# Substitutions in a minibinder against a nucleoside phosphorylase domain-containing protein

Target, a nucleoside phosphorylase domain-containing protein: MILCAGRNETFDFAKPIGVGLIESAISLTKLILEEKPAFLFFVGTAGSYGNHQPFDLVYSHSAANIELCFLQNRCYTPLQNIVDVEKVHVSRGTIYPSPIVNSSNYITTDTTFANNMIEKNIELENMEFFSVVSVANHFHIPCSGLFVVTNYCDENAHLDFIHNHAQAKELITLHVEKNMKI

Starting minibinder: HKMTKEEREKEIEKLEKKMREAFAFMLDIMHEREHDPDNPEEAEEILKDARKRLKKLQKLLEEARRARDR

Here is the predicted structure of the unmutated complex.
């Protein structure tokens, strides 16, 4: 089952699960209980904290939910705030690290936050992937994400997203058609 | 020998597990290809075989579910 956020980020081959952590977790749980998918593959655009440039194509199986207060050492959490996809199979005995994608209900427009995320080895952001990985692990379903970068997480984030969004969607579509068609 | 209802559900569960394992394997090879491209031709051959196996498993699972629902 291929997933997307929906709204302006829809694809003919993907089921929309909603924007943000709450709606996506609820909708995905419902889809899993109803359809019992064998895998989950999230596709979408992402903001870069600095190491990836627009139109870079990035796979990930690692998600984070890191808040500003956590970066500033002004809070703590009893929750696991960085999660990896539960592995059902270990390819050739090697586990390759993947870029960590941060998710929150907000879009980052501040380069200081972005630089701090890079220092913690967190590369990208979107609004859903932490919920996708967390729900997939809860149900023991293999999961991965495919992201195409639209913008840096800076003051131009929204303008760059608007400018680059259509091309980023086309790149996602072409890649899915090449690699995920069975 | 005709399959019982319990035997049909067990076969479906077995096929569902095989599908999950085959997709996890395919996803691992796709990640390996993108992050460690030492042998991209080998990775493409493995992915071709993985997709072929997934297509076969999907057909078997659809047939088993259709037979259950009749």
């Amino acid at each position: 089952m291929i997933l997307c956020a929906g709204r302006n980020e829809t694809f003919d081959f993907a089921k929309p699960i909603g924007v943000g952590l709450i709606e996506s977790a609820i909708s995905l749980t419902k889809l899993i209980l109803e359809e019992k998918p064998a895998f989950l593959f999230f596709v979408g655009t992402a903001g870069s904290y600095g190491n990836h440039q627009p139109f870079d194509l990035v796979y990930s199986h690692s998600a984070a939910n890191i808040e500003l207060c956590f970066l500033q050492n002004r809070c703590y959490t009893p929750l696991q705030n960085i999660v990896d996809v539960e592995k059902v199979h270990v390819s050739r005995g090697t586990i390759y690290p993947s870029p960590i994608v941060n998710s929150s209900n907000y879009i980052t427009t501040d380069t200081t936050f972005a630089n701090n995320m890079i220092e913690k080895n967190i590369e990208l952001e979107n609004m859903e992937f932490f919920s996708v990985v967390s729900v997939a692990n809860h149900f023991h379903i293999p999961c991965s994400g495919l992201f195409v970068v639209t913008n840096y997480c800076d003051e131009n984030a929204h303008l760059d997203f608007i400018h680059n969004h259509a091309q980023a969607k086309e790149l996602i579509t072409l890649h899915v058609e090449k690699n995920m068609k069975i | 020998h005709k399959m019982t209802k319990e035997e049909r559900e067990k076969e479906i569960e077995k096929l569902e597990k095989k599908m999950r394992e085959a997709f996890a394997f395919m996803l691992d090879i796709m990640h390996e290809r993108e992050h460690d491209p030492d042998n991209p031709e080998e990775a493409e051959e493995i992915l071709k075989d993985a997709r072929k196996r997934l297509k076969k498993l999907q057909k078997l699972l659809e047939e088993a579910r259709r037979a259950r629902d009749r």

All structures and outcomes here are model predictions, and none has been checked by experiment.

## R33Q

The R33Q mutant is predicted to bind worse than the starting design, which remains the parent sequence. R33, on the binder's first helix, hydrogen-bonds to target N179. Glutamine can form hydrogen bonds too, but may lack the reach. The mutant cannot be placed reliably, so this is only an inference.

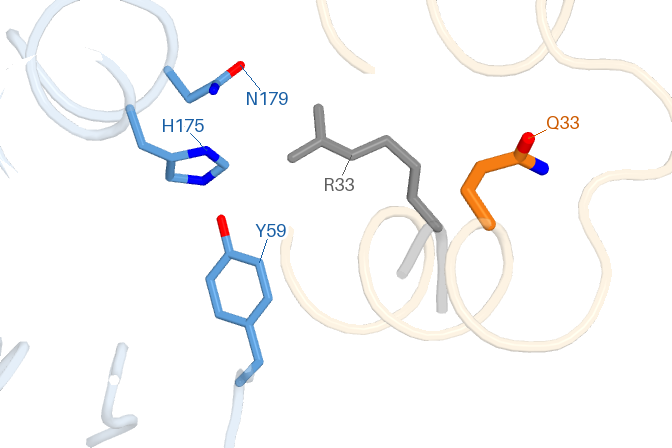
R33Q near target Y59, H175 and N179, with the old side chain gray, the new one orange and target residues blue. In every panel, a dashed line is a polar contact in that particular model; only those that persist from model to model count as bonds in the text.

## D28M+E34L

Predicted binding is worse with D28M+E34L, and neither substitution is kept. Binder M28 still touches target S91 but cannot replace the aspartate's salt bridge to target K87. L34 lies against target Y59, as the glutamate did. The lost charge pair is a plausible cost, though the two effects cannot be separated here.

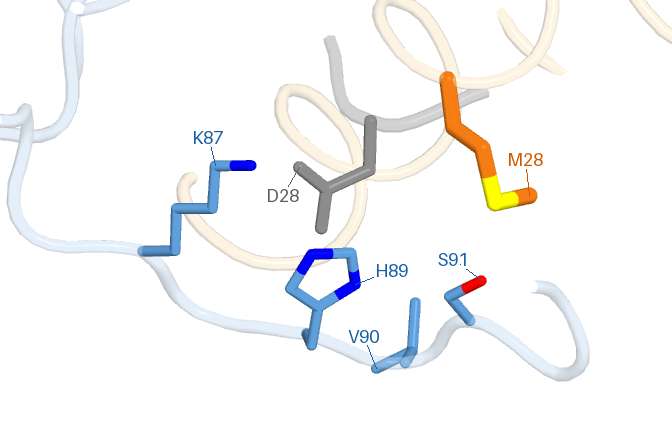
D28M beside target K87, H89, V90 and S91.

## R33L

R33L is also predicted to bind worse and is dropped. Leucine cannot hydrogen-bond to target N179, and the mutant's placement is uncertain. Both a polar and a nonpolar replacement fall short, suggesting that arginine's length and polar tip matter together.

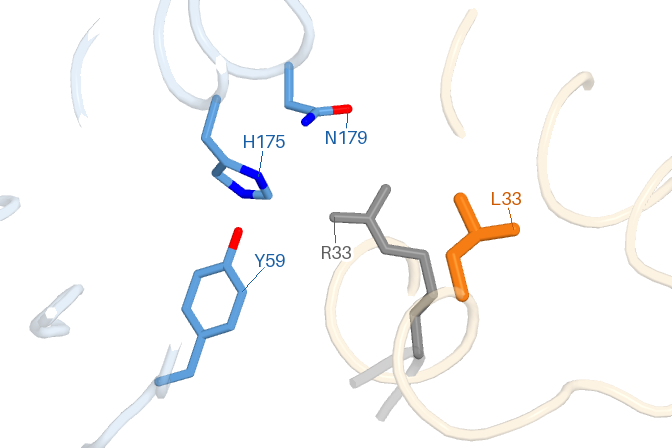
R33L near target Y59, H175 and N179.

## R20Y+D36N

This mutant is predicted to bind far worse, so the parent sequence stands. Binder R20 rests against target A38 and P142, while D36, in the loop between the binder's helices, touches and hydrogen-bonds to target Y96. Both charges are removed, and without a dependable model of the complex, neither substitution can be singled out.

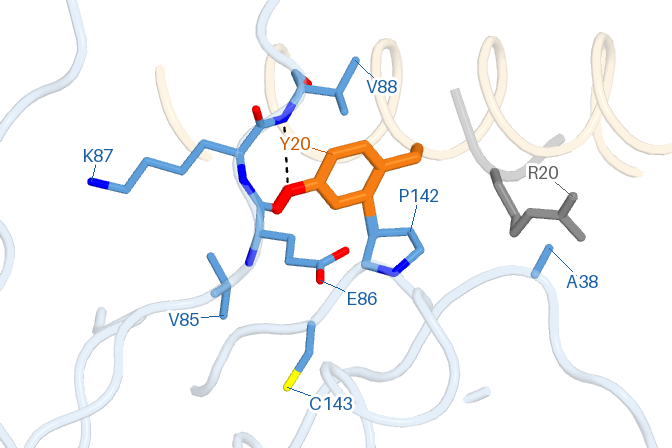
R20Y amid target A38, E86, K87, V88 and P142.

## I29F+E32S

I29F+E32S is predicted to bind much worse and is discarded. Binder I29 only grazes target R92, but E32 forms a salt bridge with it and a hydrogen bond to target Y96. Serine is short and uncharged, so it probably gives up both. The bulkier phenylalanine could also contribute, as the mutant's position is unresolved.

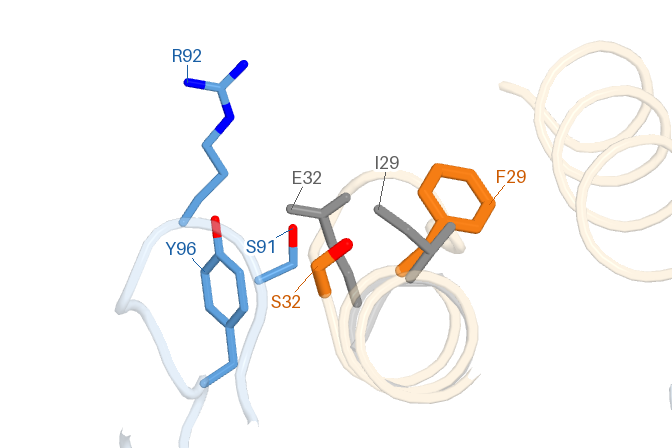
I29F and E32S near target S91, R92 and Y96.

## E21A+L27A

With E21A+L27A, predicted binding is far worse, and the parent sequence is unchanged. Binder E21 merely brushes target V88, whereas L27 nestles against target F41, P142, C143 and S144. Cutting leucine back to a methyl group would leave this largely nonpolar patch underfilled. That seems the likelier cost, but the substitutions come together and yield no trustworthy arrangement.

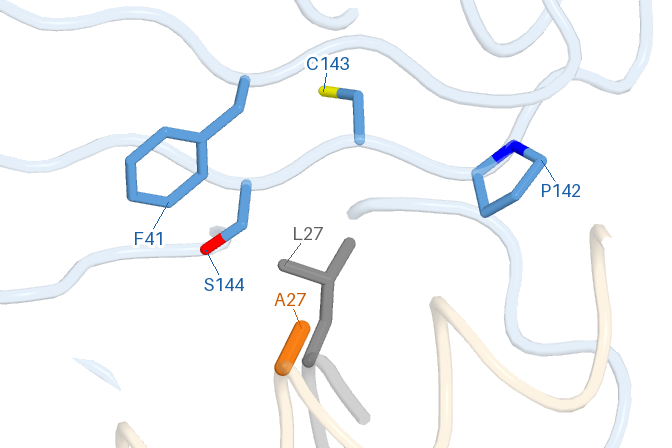
L27A facing target F41, P142, C143 and S144.

## F23M

The F23M mutant is predicted to bind worse and is set aside. Binder F23 meets target A38, F39 and I182. Methionine is hydrophobic too, but a flexible chain may cover these residues less well than a flat, rigid ring. Its own contacts are uncertain.

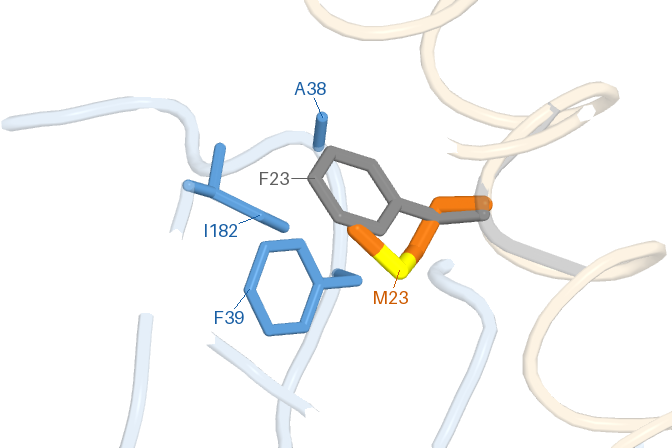
F23M beside target A38, F39 and I182.

## L27V+H31E

L27V+H31E is predicted to bind better and becomes the parent sequence. Binder L27 touched target F41 and the P142 to S144 stretch; the smaller valine keeps F41 and picks up Y59. Binder H31 lay along target Y59, S60 and H61 and hydrogen-bonded to S144; glutamate keeps Y59 and hydrogen-bonds to H61 instead.

Elsewhere, binder M30 gains target N179 and binder E34 gains target H175, while the salt bridge from binder D28 to target K87 disappears. The helix appears to settle differently, and neither substitution can take the credit alone.

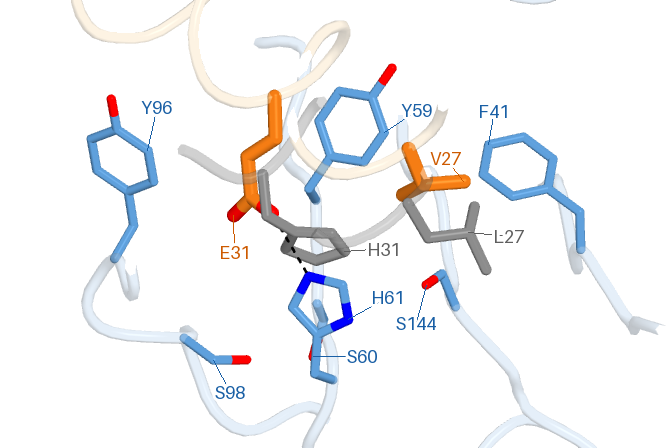
L27V and H31E among target F41, Y59, S60, H61, Y96 and S144.

## E34L

On this parent sequence, E34L is predicted to bind better and is carried forward. Binder E34 touched only target H175, while leucine reaches L57 and Y59 as well. A nonpolar side chain plausibly suits these aliphatic and aromatic neighbors better than a carboxylate.

Farther along the helix, binder R20 gains a salt bridge to target E86 and contact with V88. Binder V27 loses target F41, and binder E31 loses its hydrogen bond to target H61. The earlier setback with D28M+E34L may therefore reflect D28M, or the different residues then at binder positions 27 and 31.

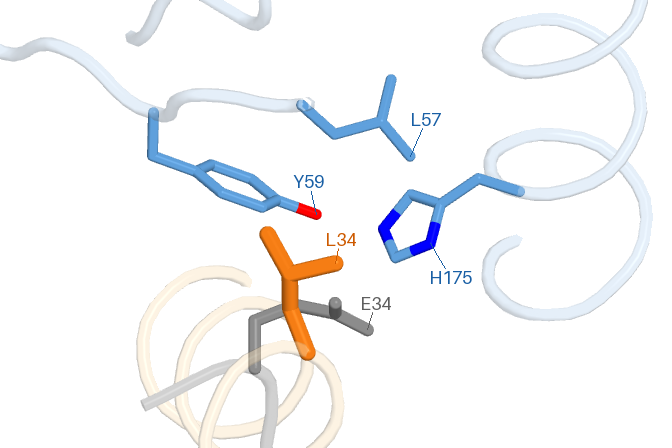
E34L against target L57, Y59 and H175.

## V27A

Predicted binding becomes far worse with V27A, so valine stays. In the current parent sequence, binder V27 sits against target Y59 and S144. Alanine touches only target F39, and binder R20 loses its contacts with target E86 and V88. Alanine is probably too small to seat the helix here, consistent with the earlier E21A+L27A result.

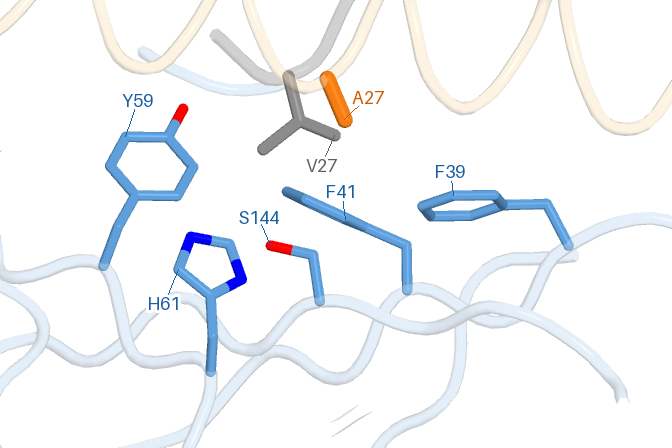
V27A near target F39, F41, Y59, H61 and S144.

## R51S

R51S is predicted to bind far worse and is not retained. R51, on the binder's second helix, hydrogen-bonds to the backbone of target N179 and lies along M180 and K181. Serine scarcely reaches any of them. The arginine's contacts seem to outweigh any repulsion from the nearby positive charge of K181.

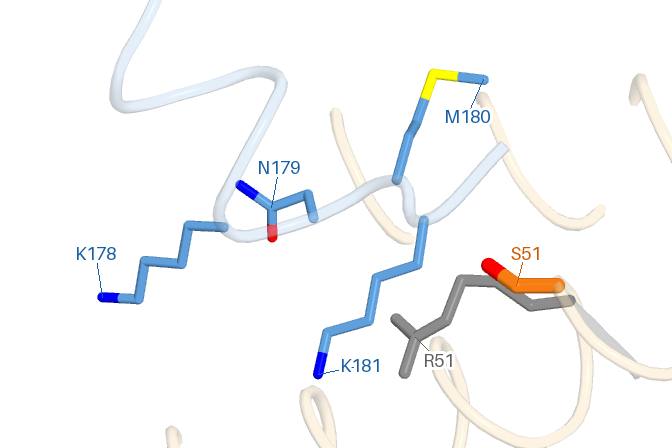
R51S beside target K178, N179, M180 and K181.

## E21V+L61V

The E21V+L61V mutant is predicted to bind worse and is dropped. Binder E21 has no lasting target contact, and valine adds one with target V88. On the binder's second helix, L61 grazes target A38, which V61 no longer does. These small differences do not explain the result, although valine's low helix propensity might matter.

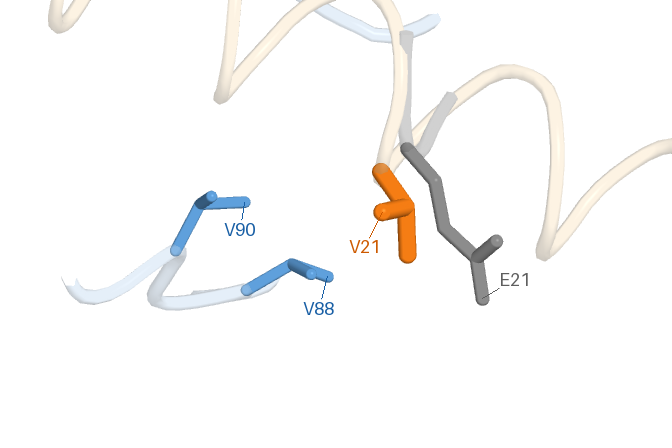
E21V near target V88 and V90.

## E21D+L34E

For E21D+L34E, the prediction is worse binding, and the parent sequence is kept. Binder D21 gains a contact with target V90. Restoring glutamate at binder position 34 preserves target L57 and H175 but loses Y59, and binder R20 loses its salt bridge to target E86. This agrees with a preference for leucine at 34, though E21D may share the cost.

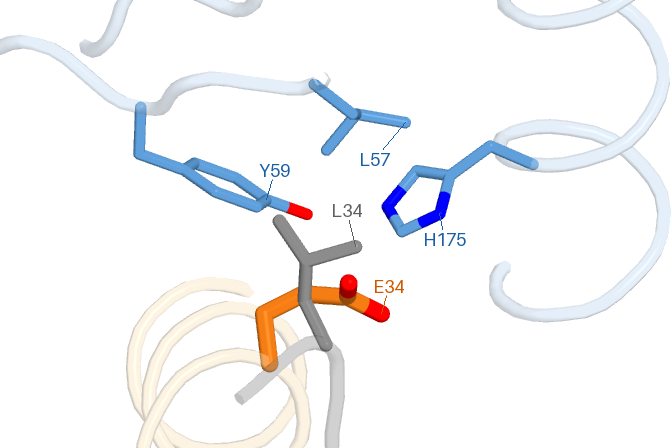
L34E beside target L57, Y59 and H175.

## H35N+I46E

H35N+I46E is predicted to bind worse and goes no further. Binder N35 touches target Y96, as the histidine did. On the binder's second helix, E46 replaces isoleucine's packing against target R92 with a salt bridge, while the bridge from binder R20 to target E86 is lost. R92 already pairs with binder E32, so a second acid may add little, but neither substitution is tested alone.

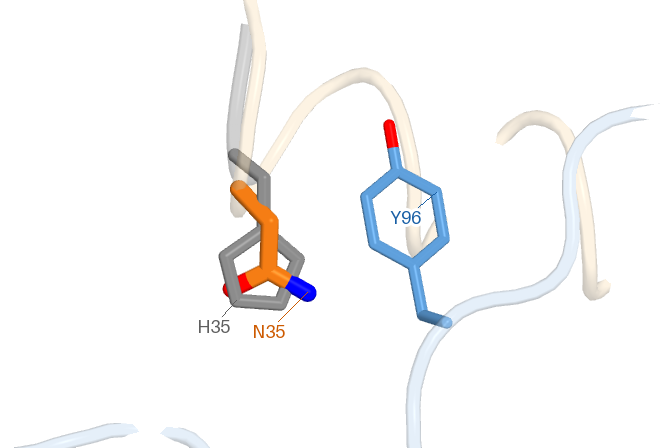
H35N next to target Y96.

## I12E

The I12E mutant is predicted to bind far worse and is discarded. Binder I12 makes no persistent target contact, and the mutant cannot be docked with confidence, so the contacts offer no explanation. A charge here could disturb hydrophobic packing between the binder's own helices.

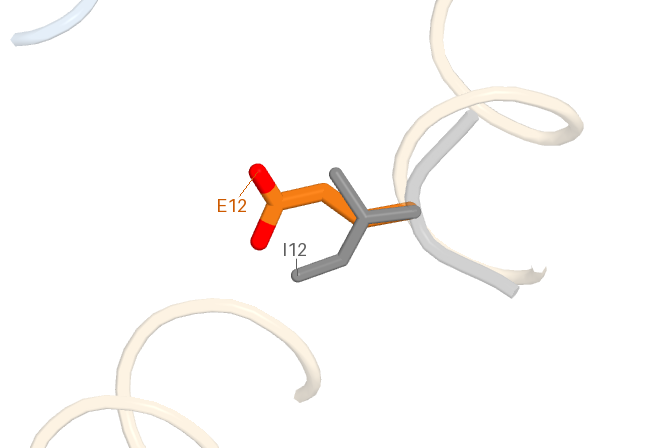
I12E laid onto the parent sequence's pose, with no target residue close enough to draw.

## E16L

Far worse binding is also predicted for E16L, leaving the parent sequence in place. Binder E16 has no stable target contact either, and the mutant's orientation is uncertain. The cause is unclear, though the glutamate might support the binder's fold through internal charge pairs.

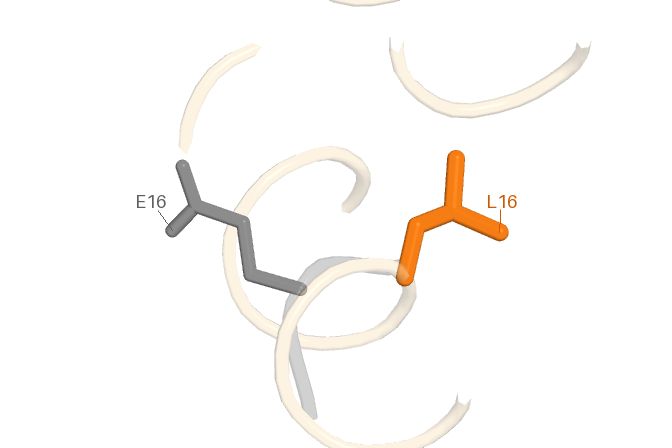
E16L laid onto the parent sequence's pose, with no target residue near enough to show.

## M30Y

M30Y is predicted to bind far worse, and methionine is retained. Binder M30 fits among target Y59, N179 and M180. Tyrosine keeps all three and adds F41, but binder R51 loses contact with target M180. Despite its extra reach, the rigid ring may crowd a site that suits a flexible chain, or bury its hydroxyl unfavorably.

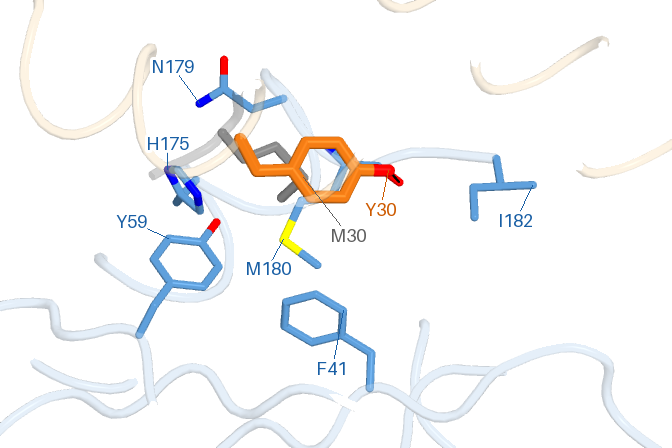
M30Y among target F41, Y59, H175, N179, M180 and I182.

## F25I

With F25I, the binder is predicted to bind worse, and the substitution is not kept. Binder F25 spans target V90 and R92, whereas isoleucine reaches only V90. The salt bridge from binder R20 to target E86 also goes. An aromatic face probably offers R92 a better surface than a short, branched side chain does.

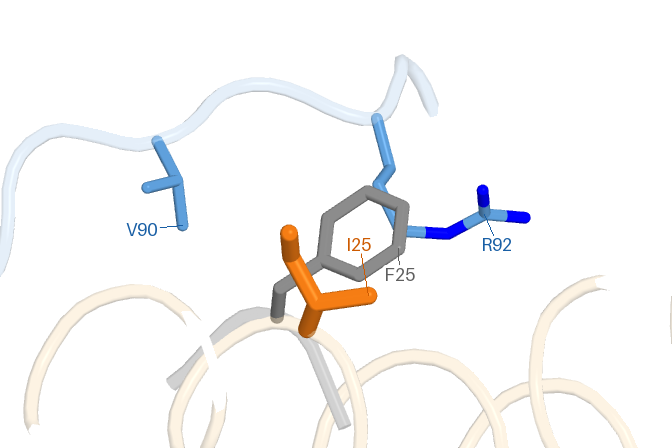
F25I beside target V90 and R92.

## The resulting design

The best design overall carries L27V+H31E+E34L and is predicted to bind far better than the start, with a confidently modelled interface.

Final sequence: HKMTKEEREKEIEKLEKKMREAFAFMVDIMEERLHDPDNPEEAEEILKDARKRLKKLQKLLEEARRARDR

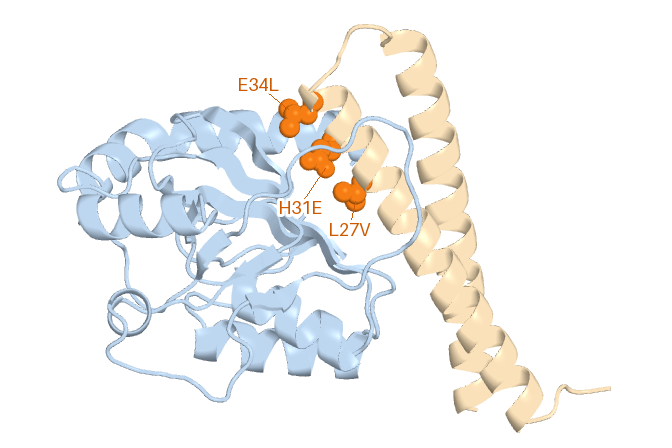
The final complex, with the target pale blue, the binder pale orange and side chains that differ from the start as orange spheres.

## What this target wants from a binder

The predictions favor a helix that lays well-fitted nonpolar side chains across the target's strands. Binder position 23 suits an aromatic ring against target F39, F41 and P142 to S144. Position 27 needs more bulk than alanine near target Y59 and S144; valine is favored together with E31, which meets target Y59 and Y96. Position 30 suits flexible methionine beside target Y59, N179 and M180. In this setting, position 34 prefers leucine against target L57, Y59 and H175.

Around this core, the models favor long polar side chains. Binder R33 and R51 hydrogen-bond to target N179, and replacing either is predicted to weaken binding. Binder R20 pairs with target E86 and binder E32 with target R92, though each was changed only alongside another residue. An aromatic at binder position 25 also suits target V90 and R92.

The predictions argue against shrinking binder positions 27, 33 or 51, putting tyrosine at 30, or assuming that an added contact means an improvement. Binder I12 and E16 are also best preserved, even though neither holds a steady contact with the target.